User: How can a binder cover a greasy patch on a helix while also satisfying the charged side chains around it? That is the problem at this site on the human phosphatase PHLPP2.

The target sequence is: SHGLAEMAGQRNKLCVSALAMDSFAEGVGAVYGMFDGDRNEELPRLLQCTMADVLLEEVQQSTNDTVFMANTFLVSHRKLGMAGQKLGSSALLCYIRPDTADPASSFSLTVANVGTCQAVLCRGGKPVPLSKVFSLEQDPEEAQRVKDQKAIITEDNKVNGVTCCTRMLGCTYLYPWILPKPHISSTPLTIQDELLILGNKALWEHLSYTEAVNAVRHVQDPLAAAKKLCTLAQSYGCQDNVGAMVVYL

The starting nanobody is: EVQLVESGGGLVKPGGSLRLSCAASGFTFSSYDAAWFRQAPGKEREFVSAIRSGGDETYADSVKGRFTISRDNAKNSLYLQMNSLRAEDTAVYYCAANEWELYDTMVQAYDVWGQGTLVTVSS

Here is the predicted structure of the unmutated complex.
Amino acid sequence: SHGLAEMAGQRNKLCVSALAMDSFAEGVGAVYGMFDGDRNEELPRLLQCTMADVLLEEVQQSTNDTVFMANTFLVSHRKLGMAGQKLGSSALLCYIRPDTADPASSFSLTVANVGTCQAVLCRGGKPVPLSKVFSLEQDPEEAQRVKDQKAIITEDNKVNGVTCCTRMLGCTYLYPWILPKPHISSTPLTIQDELLILGNKALWEHLSYTEAVNAVRHVQDPLAAAKKLCTLAQSYGCQDNVGAMVVYL
Amino acid sequence: EVQLVESGGGLVKPGGSLRLSCAASGFTFSSYDAAWFRQAPGKEREFVSAIRSGGDETYADSVKGRFTISRDNAKNSLYLQMNSLRAEDTAVYYCAANEWELYDTMVQAYDVWGQGTLVTVSS
């Protein structure tokens, strides 16, 4: 019922990683994630290997999705230790569980993210974005926060000349400008919810949400769907690492 | 405008006491967790003490038994009573607040910050 795929980019390193667990928390839930280290492969691999376990611990401590998702990101950020001092990673995490109001008959989806990886839900054939782009150019409130905290925005639109991304896991040496606290959204799932697309920055720079949904909506094999998204991005000129995951609901 | 403003810092001799205050405005302080952090010159900002909206208190090991955190929700105020002060307590002290019950010792858990008040412990 769930399919997953991830696509390598065109570079000599793959700095995007993904996480897919159809059976999470003793089979009652599912977890999907995408991580993008830009030019480093170390942090995405660490997050790929550890973040599901952190989430498992946090859901045992709280039923509030804002709390357990925020704490998952904060704990994962801390656990990077020295590896996360100068390196950073975008992180996107999607958690599907029985709906607490009616767990016998429906599921809920909680999406949390820092950085520029995005999740888009296909609901009744239309894209529903469930995440936030944390960049200077696309988020004026984040840009203002960073300026208010005395960061220098260089001419190439980067925080202290380092990154255009205002939130990520790691990069602890750039606190308080770069933060690990995620955007979190939740929605109950219904029969109208067809699929979920996870993609890194490179994917969404080349495909609109509507294009992505239309491209995969009627593709039966989720691996083929994910490959189609990456191939489309490449045909539009993408030369960077590109990753896509398609989850059928 | 969401704001936290610290006061009460100053110069004190070792073994002395100070009481720091933090005034909150622009948000419903009573529903927020609140904390004190401090930053000595050349060092990273470190956790001192936190108090949940429900009243539960947390202290760094280095200040347990000497410092007492408290809050007065009617006055939208947070306090830190500092007794038996030592030279190593010298730092700029910051007030912080956050709406959700997150890990209270991590600077990254807090969204609202004050500008800081300097405490100097010197003979």

Reply: The nanobody uses its CDR3 loop. Numbered sequentially along each chain, its Trp100, Leu102, Tyr103 and Met106 lie against the target's helical surface, while Asn98, Val107, Gln108, Ala109 and Asp111 meet target loop residues Tyr175, Pro180 and Lys181. All structures and binding effects here are computed estimates, untested by experiment.

User: Taking that as the baseline, how would glutamate in place of Val107, which rests against target Tyr175, change engagement?

Reply: Predicted engagement is about unchanged, so the baseline stays. Glutamate also rests against Tyr175, perhaps through the nonpolar part of its side chain, while binder Leu102 loses contact with target Leu74.

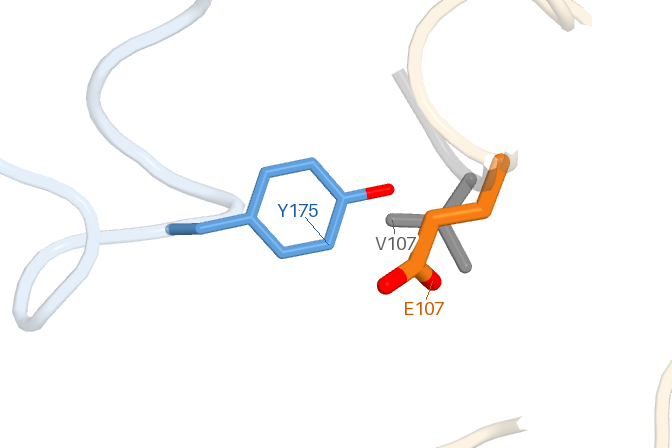
Glutamate in place of Val107 is shown with target Tyr175, with the old side chain gray, the new one orange and the target blue. Only one of the repeated predictions is pictured each time, with dashes for its possible hydrogen bonds; the discussion ignores those that don't recur across predictions.

User: Would threonine in place of that same Val107 tighten or loosen the grip?

Reply: Loosen it greatly, the predictions say. No reliable bound arrangement emerges. Threonine is shaped like valine, so its hydroxyl may be poorly accommodated, but polarity alone cannot explain this, since glutamate is tolerated.

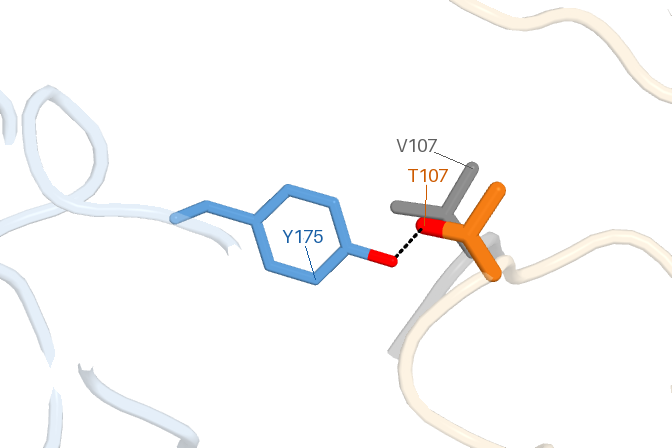
Threonine in place of Val107 is shown with target Tyr175.

User: What is the net effect of alanine in place of Val107, beside target Tyr175?

Reply: A predicted gain in binding, and this design becomes the baseline. Alanine only grazes Tyr175, so added contact is not the explanation. A small side chain may let the loop settle more comfortably.

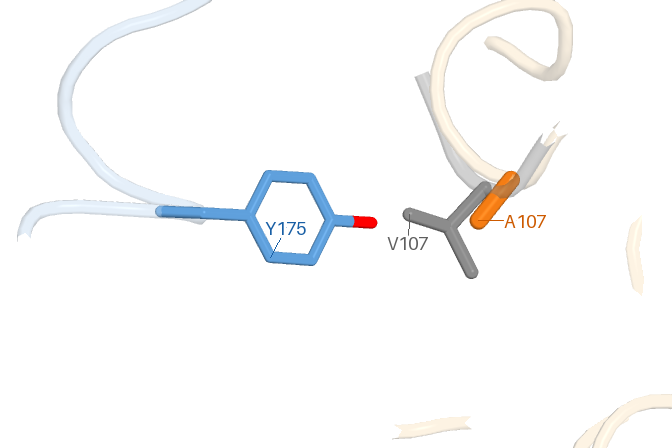
Alanine in place of Val107 is shown with target Tyr175.

User: Binder Met106 touches target Leu74 and Arg78, and binder Gln108 touches target Tyr175 and Pro180. Would leucine in place of Met106, with phenylalanine in place of Gln108, make a stronger or weaker candidate?

Reply: Neither; it is predicted to be about equivalent, and the baseline stays. Leucine keeps only target Arg78, while phenylalanine meets target Leu74, His77 and Pro180 but leaves Tyr175. Binder Leu102 also loses target Leu74, so gains and losses may cancel.

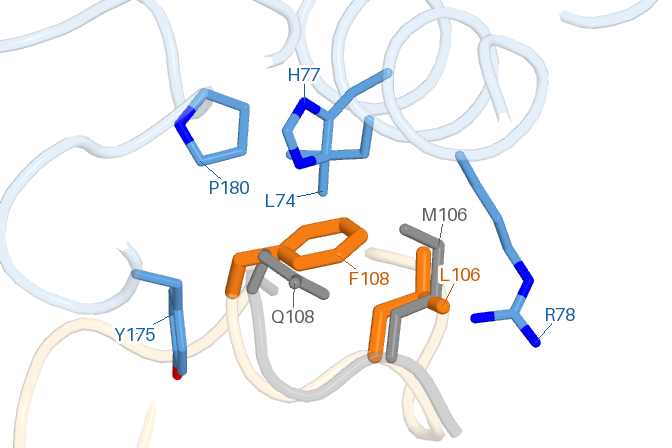
Leucine in place of Met106 and phenylalanine in place of Gln108 are shown with target Leu74, His77, Arg78, Tyr175 and Pro180.

User: Binder Glu101 only brushes target Val67 and Asn71. How would leucine in place of Glu101, together with alanine in place of Met106, change engagement?

Reply: It sharply weakens predicted engagement, leaving the nanobody's placement uncertain. Alanine probably cannot cover target Leu74 and Arg78 as methionine does, but either replacement could be responsible.

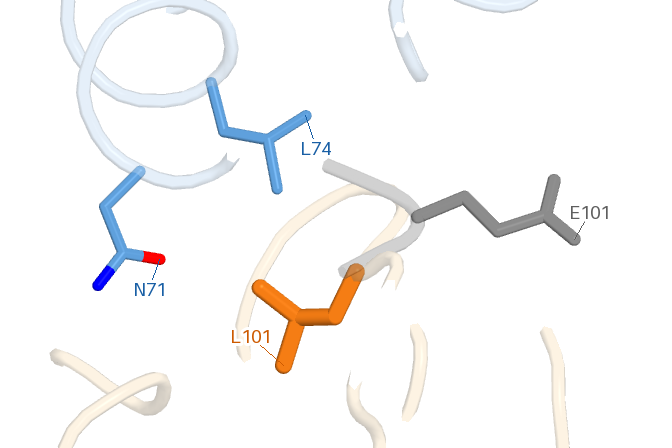
Leucine in place of Glu101 is shown with target Asn71 and Leu74, with the old binder laid onto the new pose.

User: Binder Trp100 lies against target Thr66 and Val67. Would tyrosine in place of Trp100, plus phenylalanine in place of Met106, tighten or loosen the grip?

Reply: Tighten it slightly in the model, and both replacements enter the baseline. Tyrosine keeps target Thr66, phenylalanine keeps target Leu74 and Arg78, and binder Leu102 loses its contact with that leucine. A ring at position 106 may cover the helix well, though neither replacement can take the credit alone.

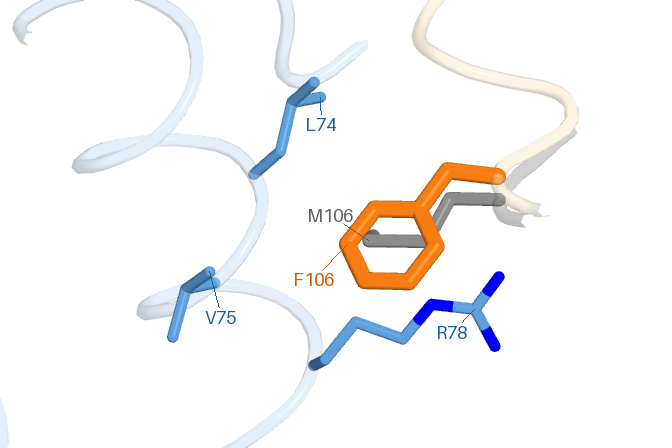
Phenylalanine in place of Met106 is shown with target Leu74, Val75 and Arg78.

User: What is the net effect of tyrosine in place of Leu102, which sits against target Val67, Ala70 and Asn71?

Reply: A large predicted loss in binding, with no dependable picture of the complex. Leucine seems to fit closely against the helix, where a longer, rigid ring with a hydroxyl may lack room.

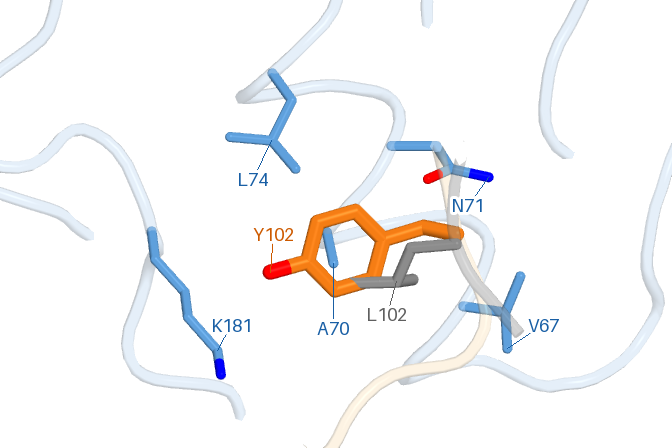
Tyrosine in place of Leu102 is shown with target Val67, Ala70, Asn71, Leu74 and Lys181.

User: Binder Asn98 hydrogen-bonds to target Lys181. Would tryptophan in place of Asn98 make a stronger or weaker candidate?

Reply: Much weaker, by prediction, and the nanobody cannot be placed with confidence. Tryptophan lacks the side-chain oxygen that can accept a hydrogen bond from lysine, and its bulk may also crowd the loop.

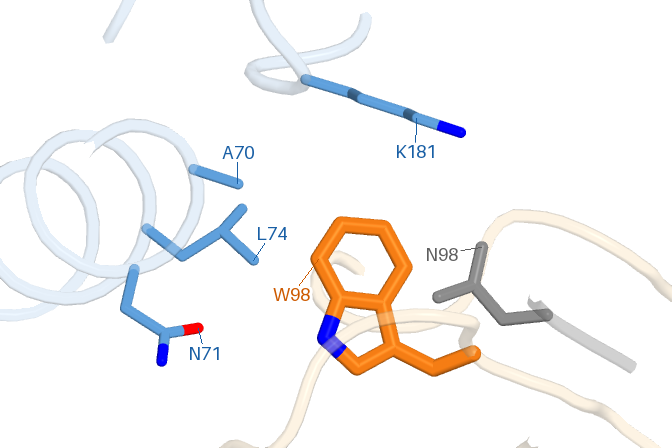
Tryptophan in place of Asn98 is shown with target Ala70, Asn71, Leu74 and Lys181.

User: Binder Tyr100 touches target Thr66, and binder Ala107 grazes target Tyr175. How would tryptophan in place of Tyr100, with phenylalanine in place of Ala107, change engagement?

Reply: Modeled engagement weakens greatly, and no trustworthy contacts can be read. Tryptophan is accommodated at position 100 in earlier designs, so suspicion falls on the bulk at 107, but this pairing does not isolate it.

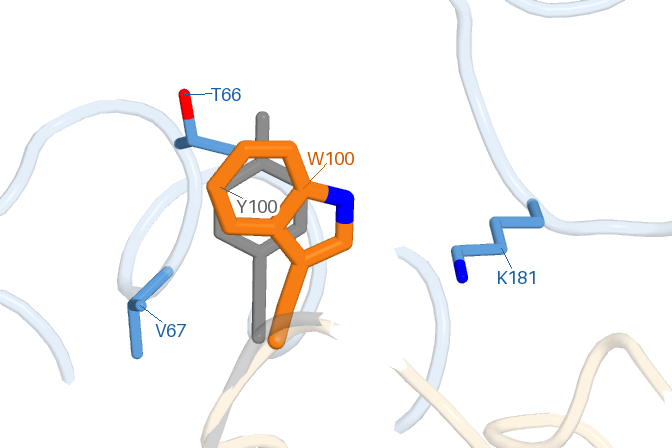
Tryptophan in place of Tyr100 is shown with target Thr66, Val67 and Lys181.

User: Would serine in place of Asn98, the partner of target Lys181, tighten or loosen the grip?

Reply: It is expected to loosen it greatly, leaving the binding geometry unresolved. Serine can form hydrogen bonds, but it may be too short to reach the lysine.

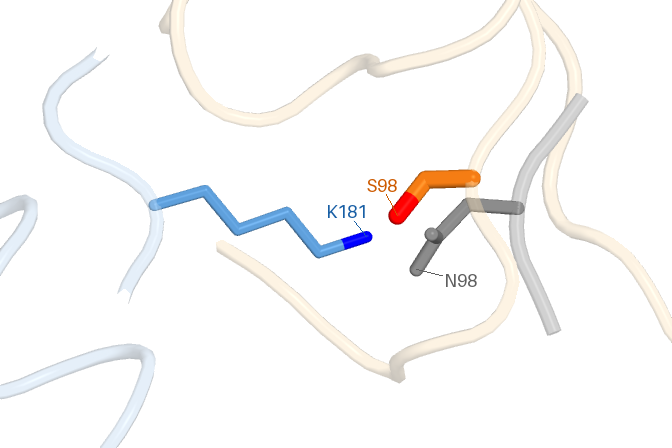
Serine in place of Asn98 is shown with target Lys181.

User: What is the net effect of aspartate in place of Asn98, facing that same lysine?

Reply: A large predicted gain in binding, making this the baseline. The hydrogen bond to target Lys181 becomes a salt bridge. Aspartate keeps asparagine's reach and adds a complementary charge, which probably separates it from serine and tryptophan.

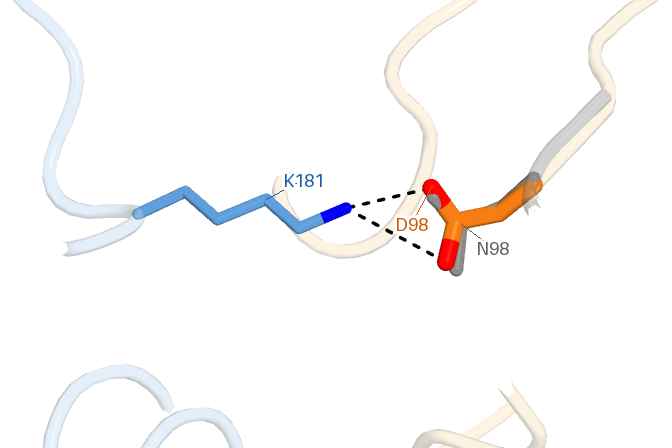
Aspartate in place of Asn98 is shown with target Lys181.

User: Binder Phe106 now covers target Leu74, Val75 and Arg78. Would glutamate in place of Phe106 make a stronger or weaker candidate?

Reply: Far weaker, the modeling suggests, with no convincing docked arrangement. Glutamate could in principle pair with the arginine, but it probably gives up nonpolar packing and puts a charge against the leucine and valine.

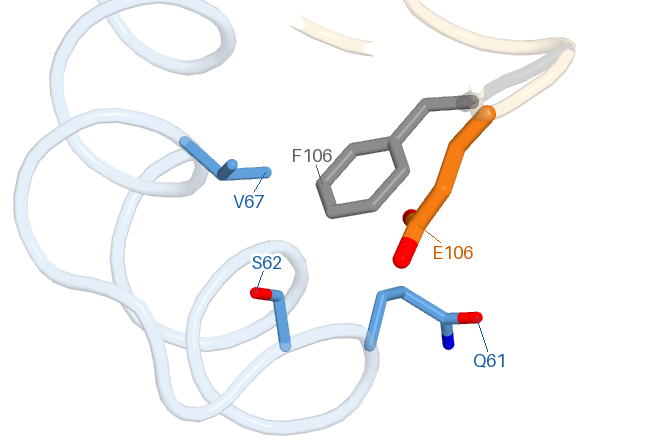
Glutamate in place of Phe106 is shown with target Gln61, Ser62 and Val67, with the old binder laid onto the new pose.

User: How would valine in place of Gln108, which lies against target Tyr175 and Pro180, change engagement?

Reply: It leaves computed engagement about the same, so glutamine stays. Valine keeps both contacts and adds target Leu74, while binder Arg45 gains a hydrogen bond to target Tyr175. The contacts do not explain why these additions bring no clear benefit.

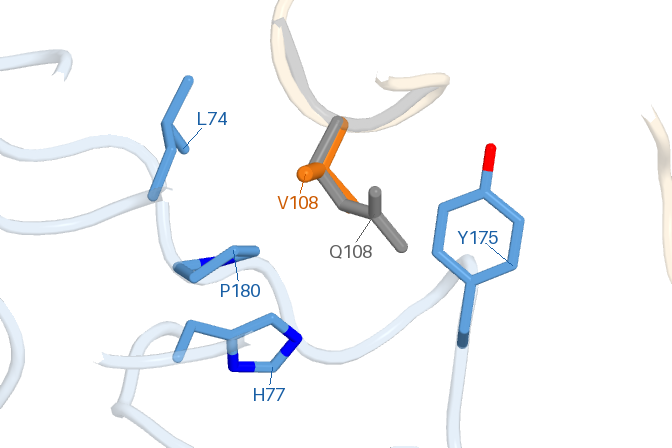
Valine in place of Gln108 is shown with target Leu74, His77, Tyr175 and Pro180.

User: Would glutamate in place of that same Gln108 tighten or loosen the grip?

Reply: Tighten it, according to the prediction, and this design becomes the baseline. Glutamate stays against target Tyr175 and Pro180 and forms a salt bridge with target Arg78. It likely helps by keeping glutamine's shape while supplying a charge that valine and phenylalanine lack.

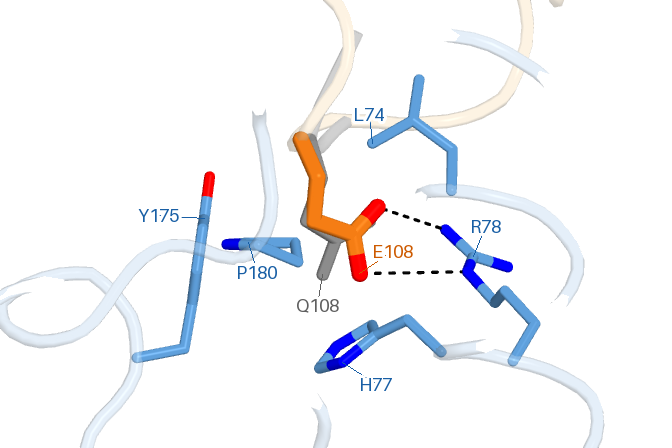
Glutamate in place of Gln108 is shown with target Leu74, His77, Arg78, Tyr175 and Pro180.

User: Which design ranks highest overall?

Reply: The one carrying Asp98, Tyr100, Phe106, Ala107 and Glu108. Its predicted binding is far better than the starting nanobody's, and its interface is modeled with confidence.

Its sequence is: EVQLVESGGGLVKPGGSLRLSCAASGFTFSSYDAAWFRQAPGKEREFVSAIRSGGDETYADSVKGRFTISRDNAKNSLYLQMNSLRAEDTAVYYCAADEYELYDTFAEAYDVWGQGTLVTVSS

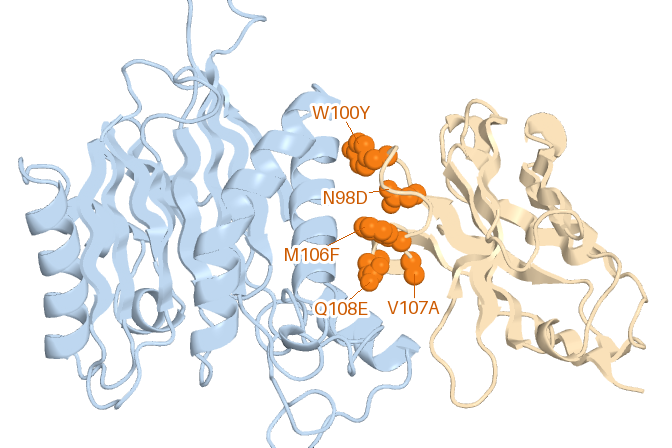
The whole final complex is shown with the target pale blue, the binder pale orange and the side chains that differ from the start as orange spheres.

User: What does this target want from a binder?

Reply: The predictions favor nonpolar cover over the helix, with acidic side chains placed to reach the nearby positive charges. Binder Asp98 and Asp111 pair with target Lys181, which also hydrogen-bonds to the backbone of binder Ala109. Binder Glu108 pairs with target Arg78 while resting on target Tyr175 and Pro180.

Along the helix, they favor leucine at binder position 102 and a substantial nonpolar side chain at 106, with an aromatic ring at 100 near target Thr66 and Val67. Binder Tyr103, never varied here, hydrogen-bonds to target Glu58 and Asn71 and lies against target Val75. At binder position 107, alanine fares best.

In the binder, the predictions argue against serine or tryptophan at 98, tyrosine at 102, glutamate at 106 and threonine at 107. Alanine at 106 and phenylalanine at 107 are also suspect, though each appears only alongside another replacement. Placement matters as much as charge: binder positions 106 and 108 both border target Arg78, yet glutamate is favored only at 108.